# Mutating a nanobody against a Halomonas head-tail joining protein

The target is a head-tail joining protein from Halomonas, or possibly one domain of it.

Target sequence: MSFSDLSDRLDEAVMEHLADTQSGTYTPATGDPVTLPVIVERDVERTVGGYQGTVVERRTELSVLLADLPDAKRGETITVGSDTWVLETPLANDGRWITWKVKPERP

Starting nanobody, numbered sequentially along the chain: QVQLQESGGGLVQAGGSLRLSCAASGSISSIDIVTWYRQAPGKQREWVATMLDSGKIIYASSVEGRFTLSRDNAKNTVYLQMNSLKPEDTAVYYCNLHIGKTQYWGQGTQVTVSS

In silico complex, binder last:
Amino acid sequence: MSFSDLSDRLDEAVMEHLADTQSGTYTPATGDPVTLPVIVERDVERTVGGYQGTVVERRTELSVLLADLPDAKRGETITVGSDTWVLETPLANDGRWITWKVKPERP
Amino acid sequence: QVQLQESGGGLVQAGGSLRLSCAASGSISSIDIVTWYRQAPGKQREWVATMLDSGKIIYASSVEGRFTLSRDNAKNTVYLQMNSLKPEDTAVYYCNLHIGKTQYWGQGTQVTVSS
Repeated sequence: MSFSDLSDRLDEAVMEHLADTQSGTYTPATGDPVTLPVIVERDVERTVGGYQGTVVERRTELSVLLADLPDAKRGETITVGSDTWVLETPLANDGRWITWKVKPERP
Repeated sequence: QVQLQESGGGLVQAGGSLRLSCAASGSISSIDIVTWYRQAPGKQREWVATMLDSGKIIYASSVEGRFTLSRDNAKNTVYLQMNSLKPEDTAVYYCNLHIGKTQYWGQGTQVTVSS
């Protein structure tokens, strides 16, 4: 088992303990806002493979159910509580959840 | 194969209560995620409540405190207890179950709340 594999398994366990599922509001570029369950995992450290070693990226990840948001686009927003997140990069789809890398709407 | 049947809808006065049921039949391994949706005429489908495979339940703010999601694993049935009903709760209610990696939808049950 590589260090990368161990890191991924530790990150998954940490995410399960730190994950917070809340009601959120998706605002599409056109059309009406949609309320949905949202998992937000703030300040997650991920190892990203590089040629000369491990690069650590700190990011916020946001997950939604596939049935709720199959067609979300980069640049659209999801608001959870007082925080508004901009969808940046789709990261994963496990058949139930779609996970996005997100950034705050304002720096 | 799995089939879902919603029931328990009907006409009720504002302030009243209904309990919706969603019974799964067929080859049921385990019910992993339970979601209720509703759709009023002329509106898009609205999320109501979700029970995650951890057992955590989250509700839309419009129903929190009034609706309760529960399940009976022995009967492969999920429930939505709806209290303090309001006219704006009028809709067709649908259950969506994730059983394994596959999601299944019921056909819907009508709830009508009169003033």

Every structure and binding outcome here is computed by a model rather than measured.

## Step 1: I33R

Under I33R, the interface is predicted to become far weaker. Ile33, in the binder's CDR1 loop, rests against the target's Arg96 and Trp97. With arginine there, the model finds no convincing way to dock the nanobody. A long, charged side chain probably suits this nonpolar contact poorly, so the starting design stays.

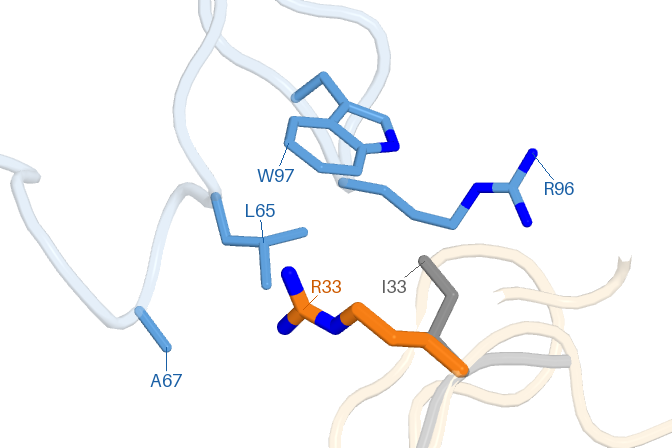
I33R overlaid on the earlier design's pose, with the old side chain in gray, the new one in orange and target residues Leu65, Ala67, Arg96 and Trp97 in blue. These views use one predicted model apiece and draw its polar contacts as dashes; the text follows the consensus of the predictions, so the two can differ.

## Step 2: I33P

For I33P, the predicted outcome is essentially no change in affinity. Proline still touches the target's Arg96 but loses Trp97. Elsewhere, the binder's Asp32 gains a backbone hydrogen bond to Arg96, and its Thr50 meets the target's Pro37. These gains may offset the loss, and Ile33 is retained.

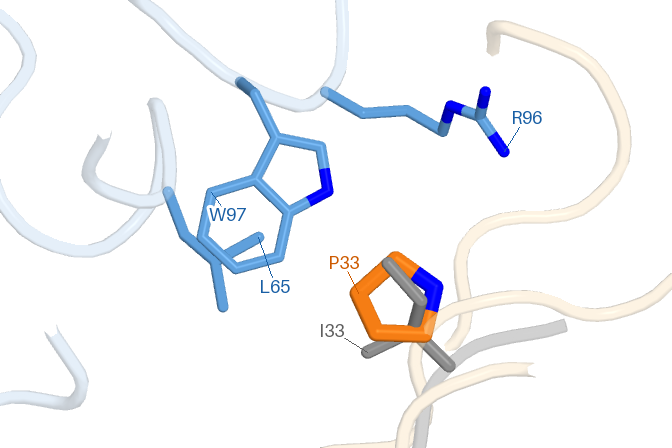
I33P beside target residues Leu65, Arg96 and Trp97.

## Step 3: D53N

Introducing D53N sharply lowers predicted affinity. Asp53, in the binder's CDR2, forms a salt bridge with the target's Arg96, whereas the mutant has no reliable bound structure. Asparagine is nearly the same size as aspartate but neutral, which suggests that the negative charge is what matters. The mutation is dropped.

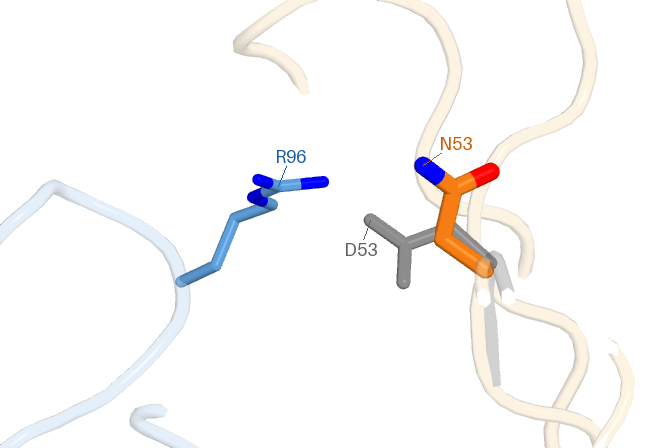
D53N overlaid on the earlier design's pose, with the target's Arg96.

## Step 4: T35N

With T35N, the modelled interface becomes much weaker. The binder's Thr35, in CDR1, only grazes the target's Leu65, yet the asparagine variant cannot be placed with confidence. So faint a contact does not explain so large a loss. Threonine stays.

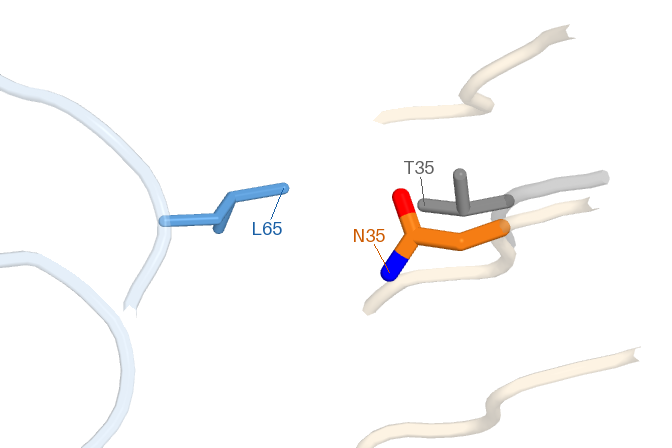
T35N near the target's Leu65.

## Step 5: K56T

The prediction for K56T is about the same affinity as before. Lys56, in the binder's CDR2, makes a salt bridge to the target's Asp20, leans on neighboring Thr21 and hydrogen-bonds to its backbone. Threonine holds no lasting contact, and the binder's Leu52 also loses Thr21. These contacts apparently add little in this design, though the mutation is not adopted.

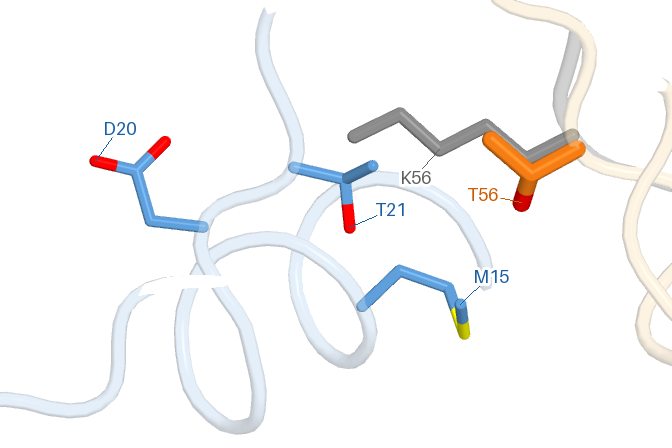
K56T with target residues Met15, Asp20 and Thr21.

## Step 6: I58V

Introducing I58V leaves predicted affinity roughly unchanged. The binder's Ile58, in CDR2, lies against the target's Thr21. Valine touches Thr21, Gln22 and Ser23, while the binder's Thr50 picks up the target's Pro37. Either branched, nonpolar side chain seems adequate here, and touching more residues need not mean a better interface. Ile58 remains.

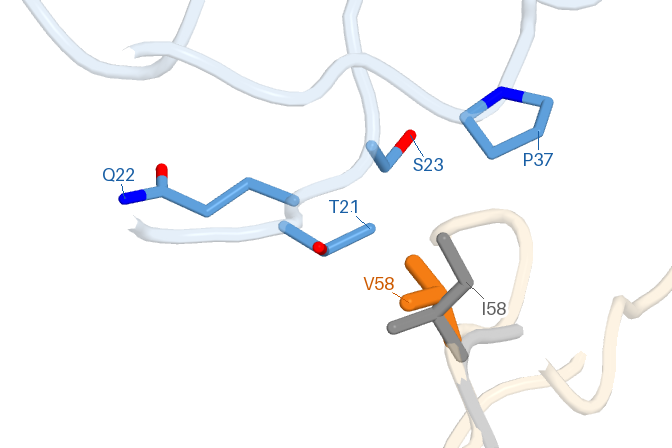
I58V with target residues Thr21, Gln22, Ser23 and Pro37.

## Step 7: G100N

Under G100N, the interface is expected to be neither stronger nor weaker. Gly100, in the binder's CDR3, just brushes the target's Arg96, and asparagine finds no steady partner. There seems to be little to lose at this position in this design. The starting sequence is still the best design so far.

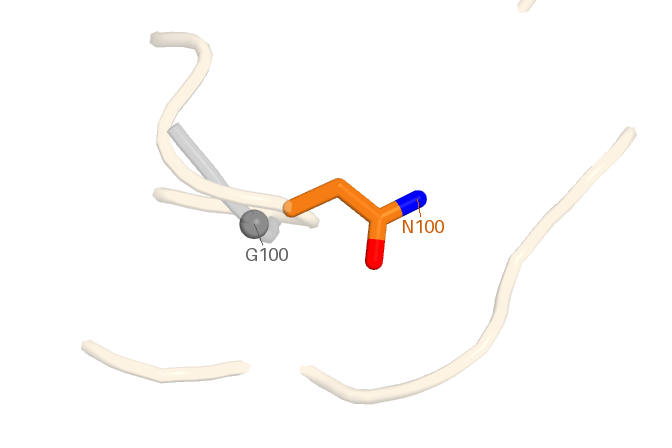
G100N, with no target residue close enough to be drawn.

## Step 8: H98Y

For H98Y, the predicted outcome is a gain in affinity. The binder's His98, in CDR3, sits against the target's Arg96. Tyrosine keeps that contact, reaches the target's Ala67 and hydrogen-bonds to its backbone. The binder's Gln103 also settles against Ala67.

A longer aromatic side chain with a hydroxyl tip is plausibly well suited to spanning these two parts of the target. H98Y is carried forward as the best design so far.

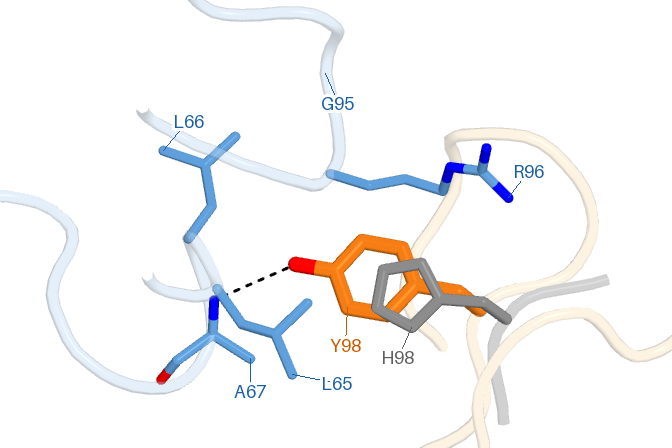
H98Y among target residues Leu65, Leu66, Ala67, Gly95 and Arg96.

## Step 9: D53E

Adding D53E to the H98Y design raises predicted affinity. Glutamate preserves the salt bridge to the target's Arg96, and now also packs against it and hydrogen-bonds to neighboring Trp97. The extra methylene group probably gives the same charge a more useful reach.

Arg96 also gains packing from the binder's Asp32 and a backbone hydrogen bond from its Gly100, although the binder's Lys56 stops resting on the target's Thr21. The best design so far now carries H98Y and D53E.

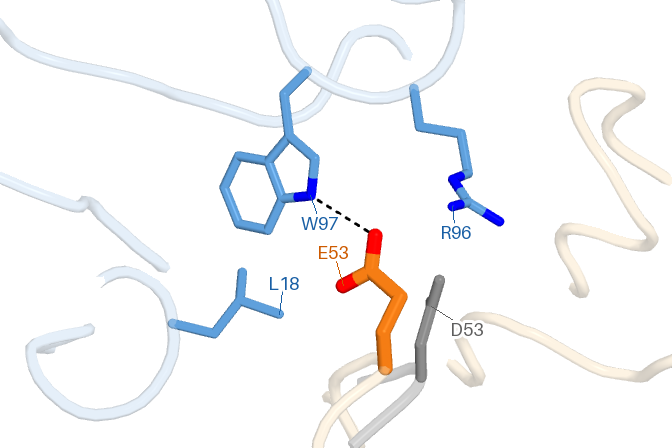
D53E with target residues Leu18, Arg96 and Trp97.

## Step 10: Y98Q

Under Y98Q, the interface is predicted to weaken. Glutamine still touches the target's Arg96, but trades tyrosine's packing and hydrogen bond at Ala67 for a hydrogen bond to the backbone of the target's Gly95. The binder's Lys101 also stops packing against the target's Asp94. A flexible amide seems a poor substitute for the ring, and Tyr98 is kept.

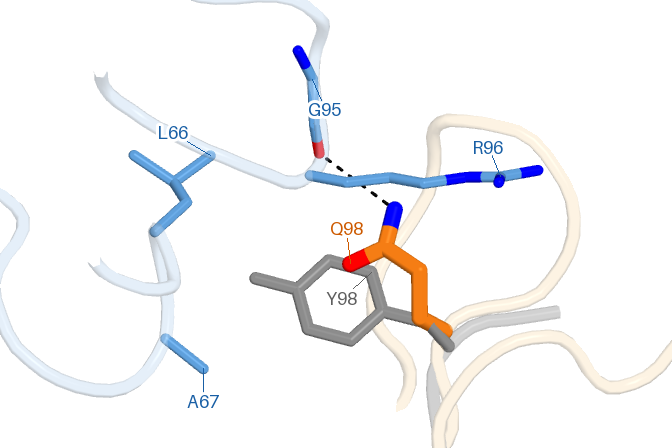
Y98Q with target residues Leu66, Ala67, Gly95 and Arg96.

## Step 11: G100N with H98Y and D53E

For G100N in this background, the prediction is a loss of affinity. The binder's Gly100 now has a backbone hydrogen bond to the target's Arg96, while asparagine again makes no stable contact. Losing that bond may be why a mutation that is neutral in step 7 has a cost here. Glycine stays.

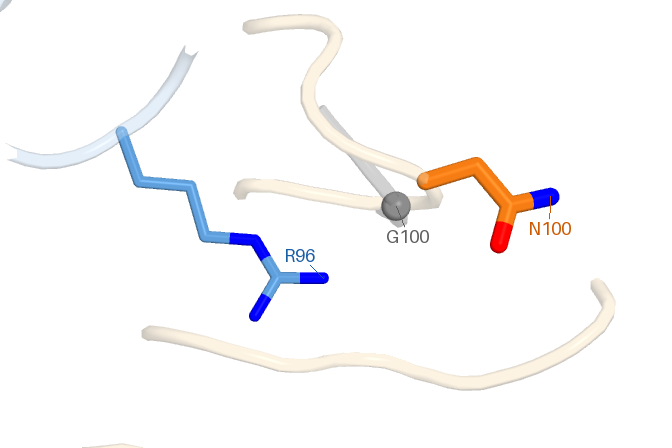
G100N beside the target's Arg96.

## Step 12: K56I

Introducing K56I reduces computed affinity. The binder's Lys56 hydrogen-bonds to the backbone of the target's Thr21, which an isoleucine side chain cannot do, and no steady contact takes its place. The binder's Thr50 gains the target's Pro37, but its Gly100 loses the bond to the target's Arg96.

Since K56T is tolerated in the starting design, the cost may come from that indirect loss or from isoleucine itself. Lysine is retained.

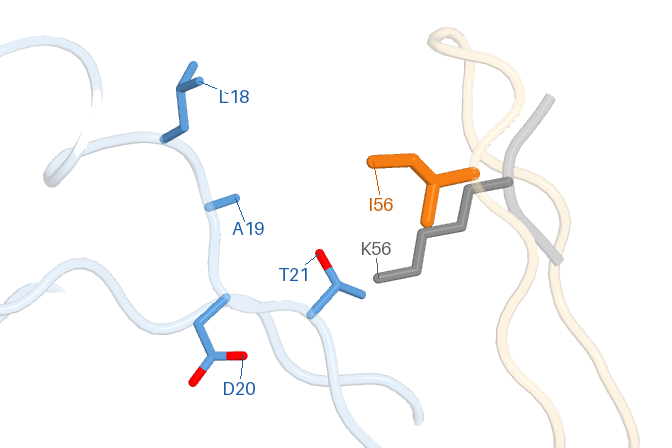
K56I with target residues Leu18, Ala19, Asp20 and Thr21.

## Step 13: I33E

With I33E, the interface is expected to become far weaker. The binder's Ile33 now nestles against the target's Leu65, Arg96 and Trp97, and the glutamate variant yields no trustworthy complex. An acid might look attractive near Arg96, but both charges fare badly here while proline is tolerated. The site appears to need a nonpolar residue, and Ile33 stays.

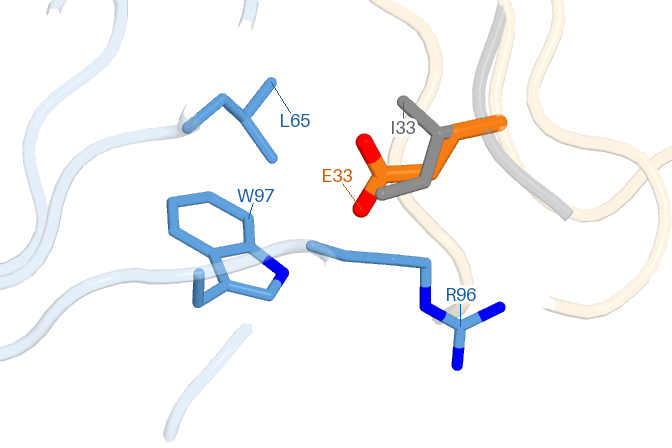
I33E overlaid on the earlier design's pose, with target residues Leu65, Arg96 and Trp97.

## Step 14: S54N

The predicted outcome of S54N is higher affinity. Ser54, in the binder's CDR2, has no consistent contact with the target, whereas asparagine lies against the target's Leu18. The larger side chain probably closes a gap that serine leaves open. S54N joins H98Y and D53E in the best design so far.

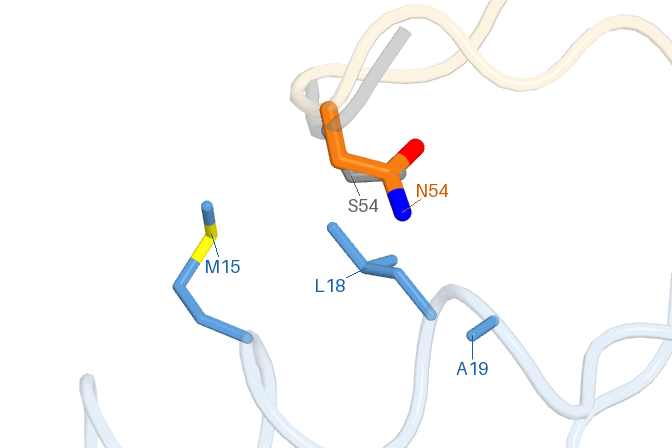
S54N with target residues Met15, Leu18 and Ala19.

## Step 15: E53W

Introducing E53W greatly decreases predicted affinity. The binder's Glu53 packs against the target's Met15, Leu18 and Arg96. Tryptophan covers all of these and Trp97 too, but gives up the salt bridge to Arg96 and the hydrogen bond to Trp97. The binder's Asn54 and Lys101 also lose their packing against the target's Leu18 and Gly95, respectively.

Together with D53N, this suggests that neither a similar shape nor added bulk can replace the negative charge. Glu53 is kept.

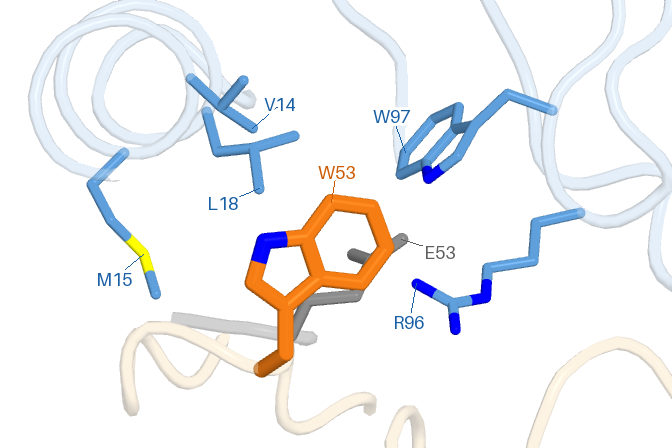
E53W with target residues Val14, Met15, Leu18, Arg96 and Trp97.

## Step 16: Y98R

Under Y98R, the modelled interface becomes much weaker. The binder's Tyr98 bridges the target's Ala67 and Arg96, and with arginine no dependable binding arrangement emerges. Removing the ring and placing a positive charge beside Arg96 are both plausible causes. The mutation is dropped.

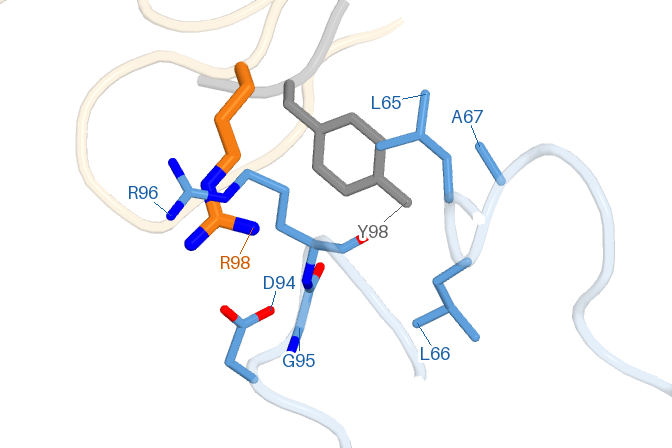
Y98R overlaid on the earlier design's pose, with target residues including Ala67, Asp94, Gly95 and Arg96.

## The final design: D53E, S54N and H98Y

The best design overall carries D53E, S54N and H98Y. It is predicted to bind far better than the starting nanobody, although confidence in its modelled interface is only moderate.

Final sequence: QVQLQESGGGLVQAGGSLRLSCAASGSISSIDIVTWYRQAPGKQREWVATMLENGKIIYASSVEGRFTLSRDNAKNTVYLQMNSLKPEDTAVYYCNLYIGKTQYWGQGTQVTVSS

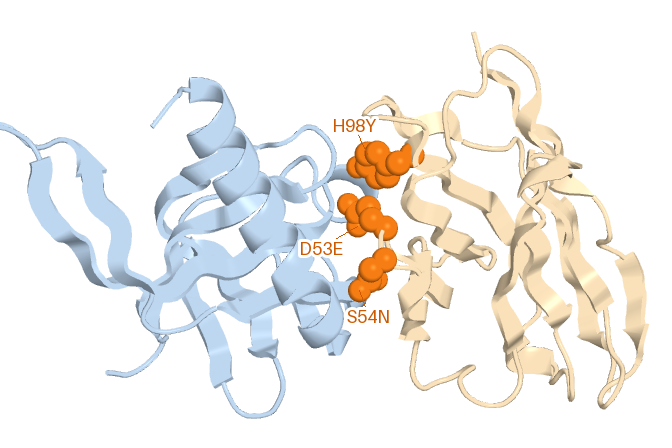
The whole final complex, with the target in pale blue, the binder in pale orange and the side chains changed by D53E, S54N and H98Y as orange spheres.

## What this target wants from a binder

The predictions favor a binder that surrounds the target's Arg96 with all three CDR loops. At binder position 53 they favor an acid, preferably glutamate, which pairs with Arg96 and reaches neighboring Trp97. At 98 they favor tyrosine, linking Arg96 to the target's Ala67, and at 33 a nonpolar side chain such as isoleucine.

Around that core, the binder's Asn54 adds contact with the target's Leu18. Its Thr35 is worth keeping, as are Gly100 and Lys56 once Glu53 and Tyr98 are present. The binder's Asp32, Tyr37, Trp47 and Leu52 also contribute contacts, but no mutation tests their importance.

The predictions disfavor a charge of either sign at binder position 33, a neutral replacement at 53, glutamine or arginine in place of Tyr98, and asparagine at 35. Extra contacts alone are an unreliable guide: the predicted gains come from modestly larger side chains that extend their reach while preserving the contacts their position already makes.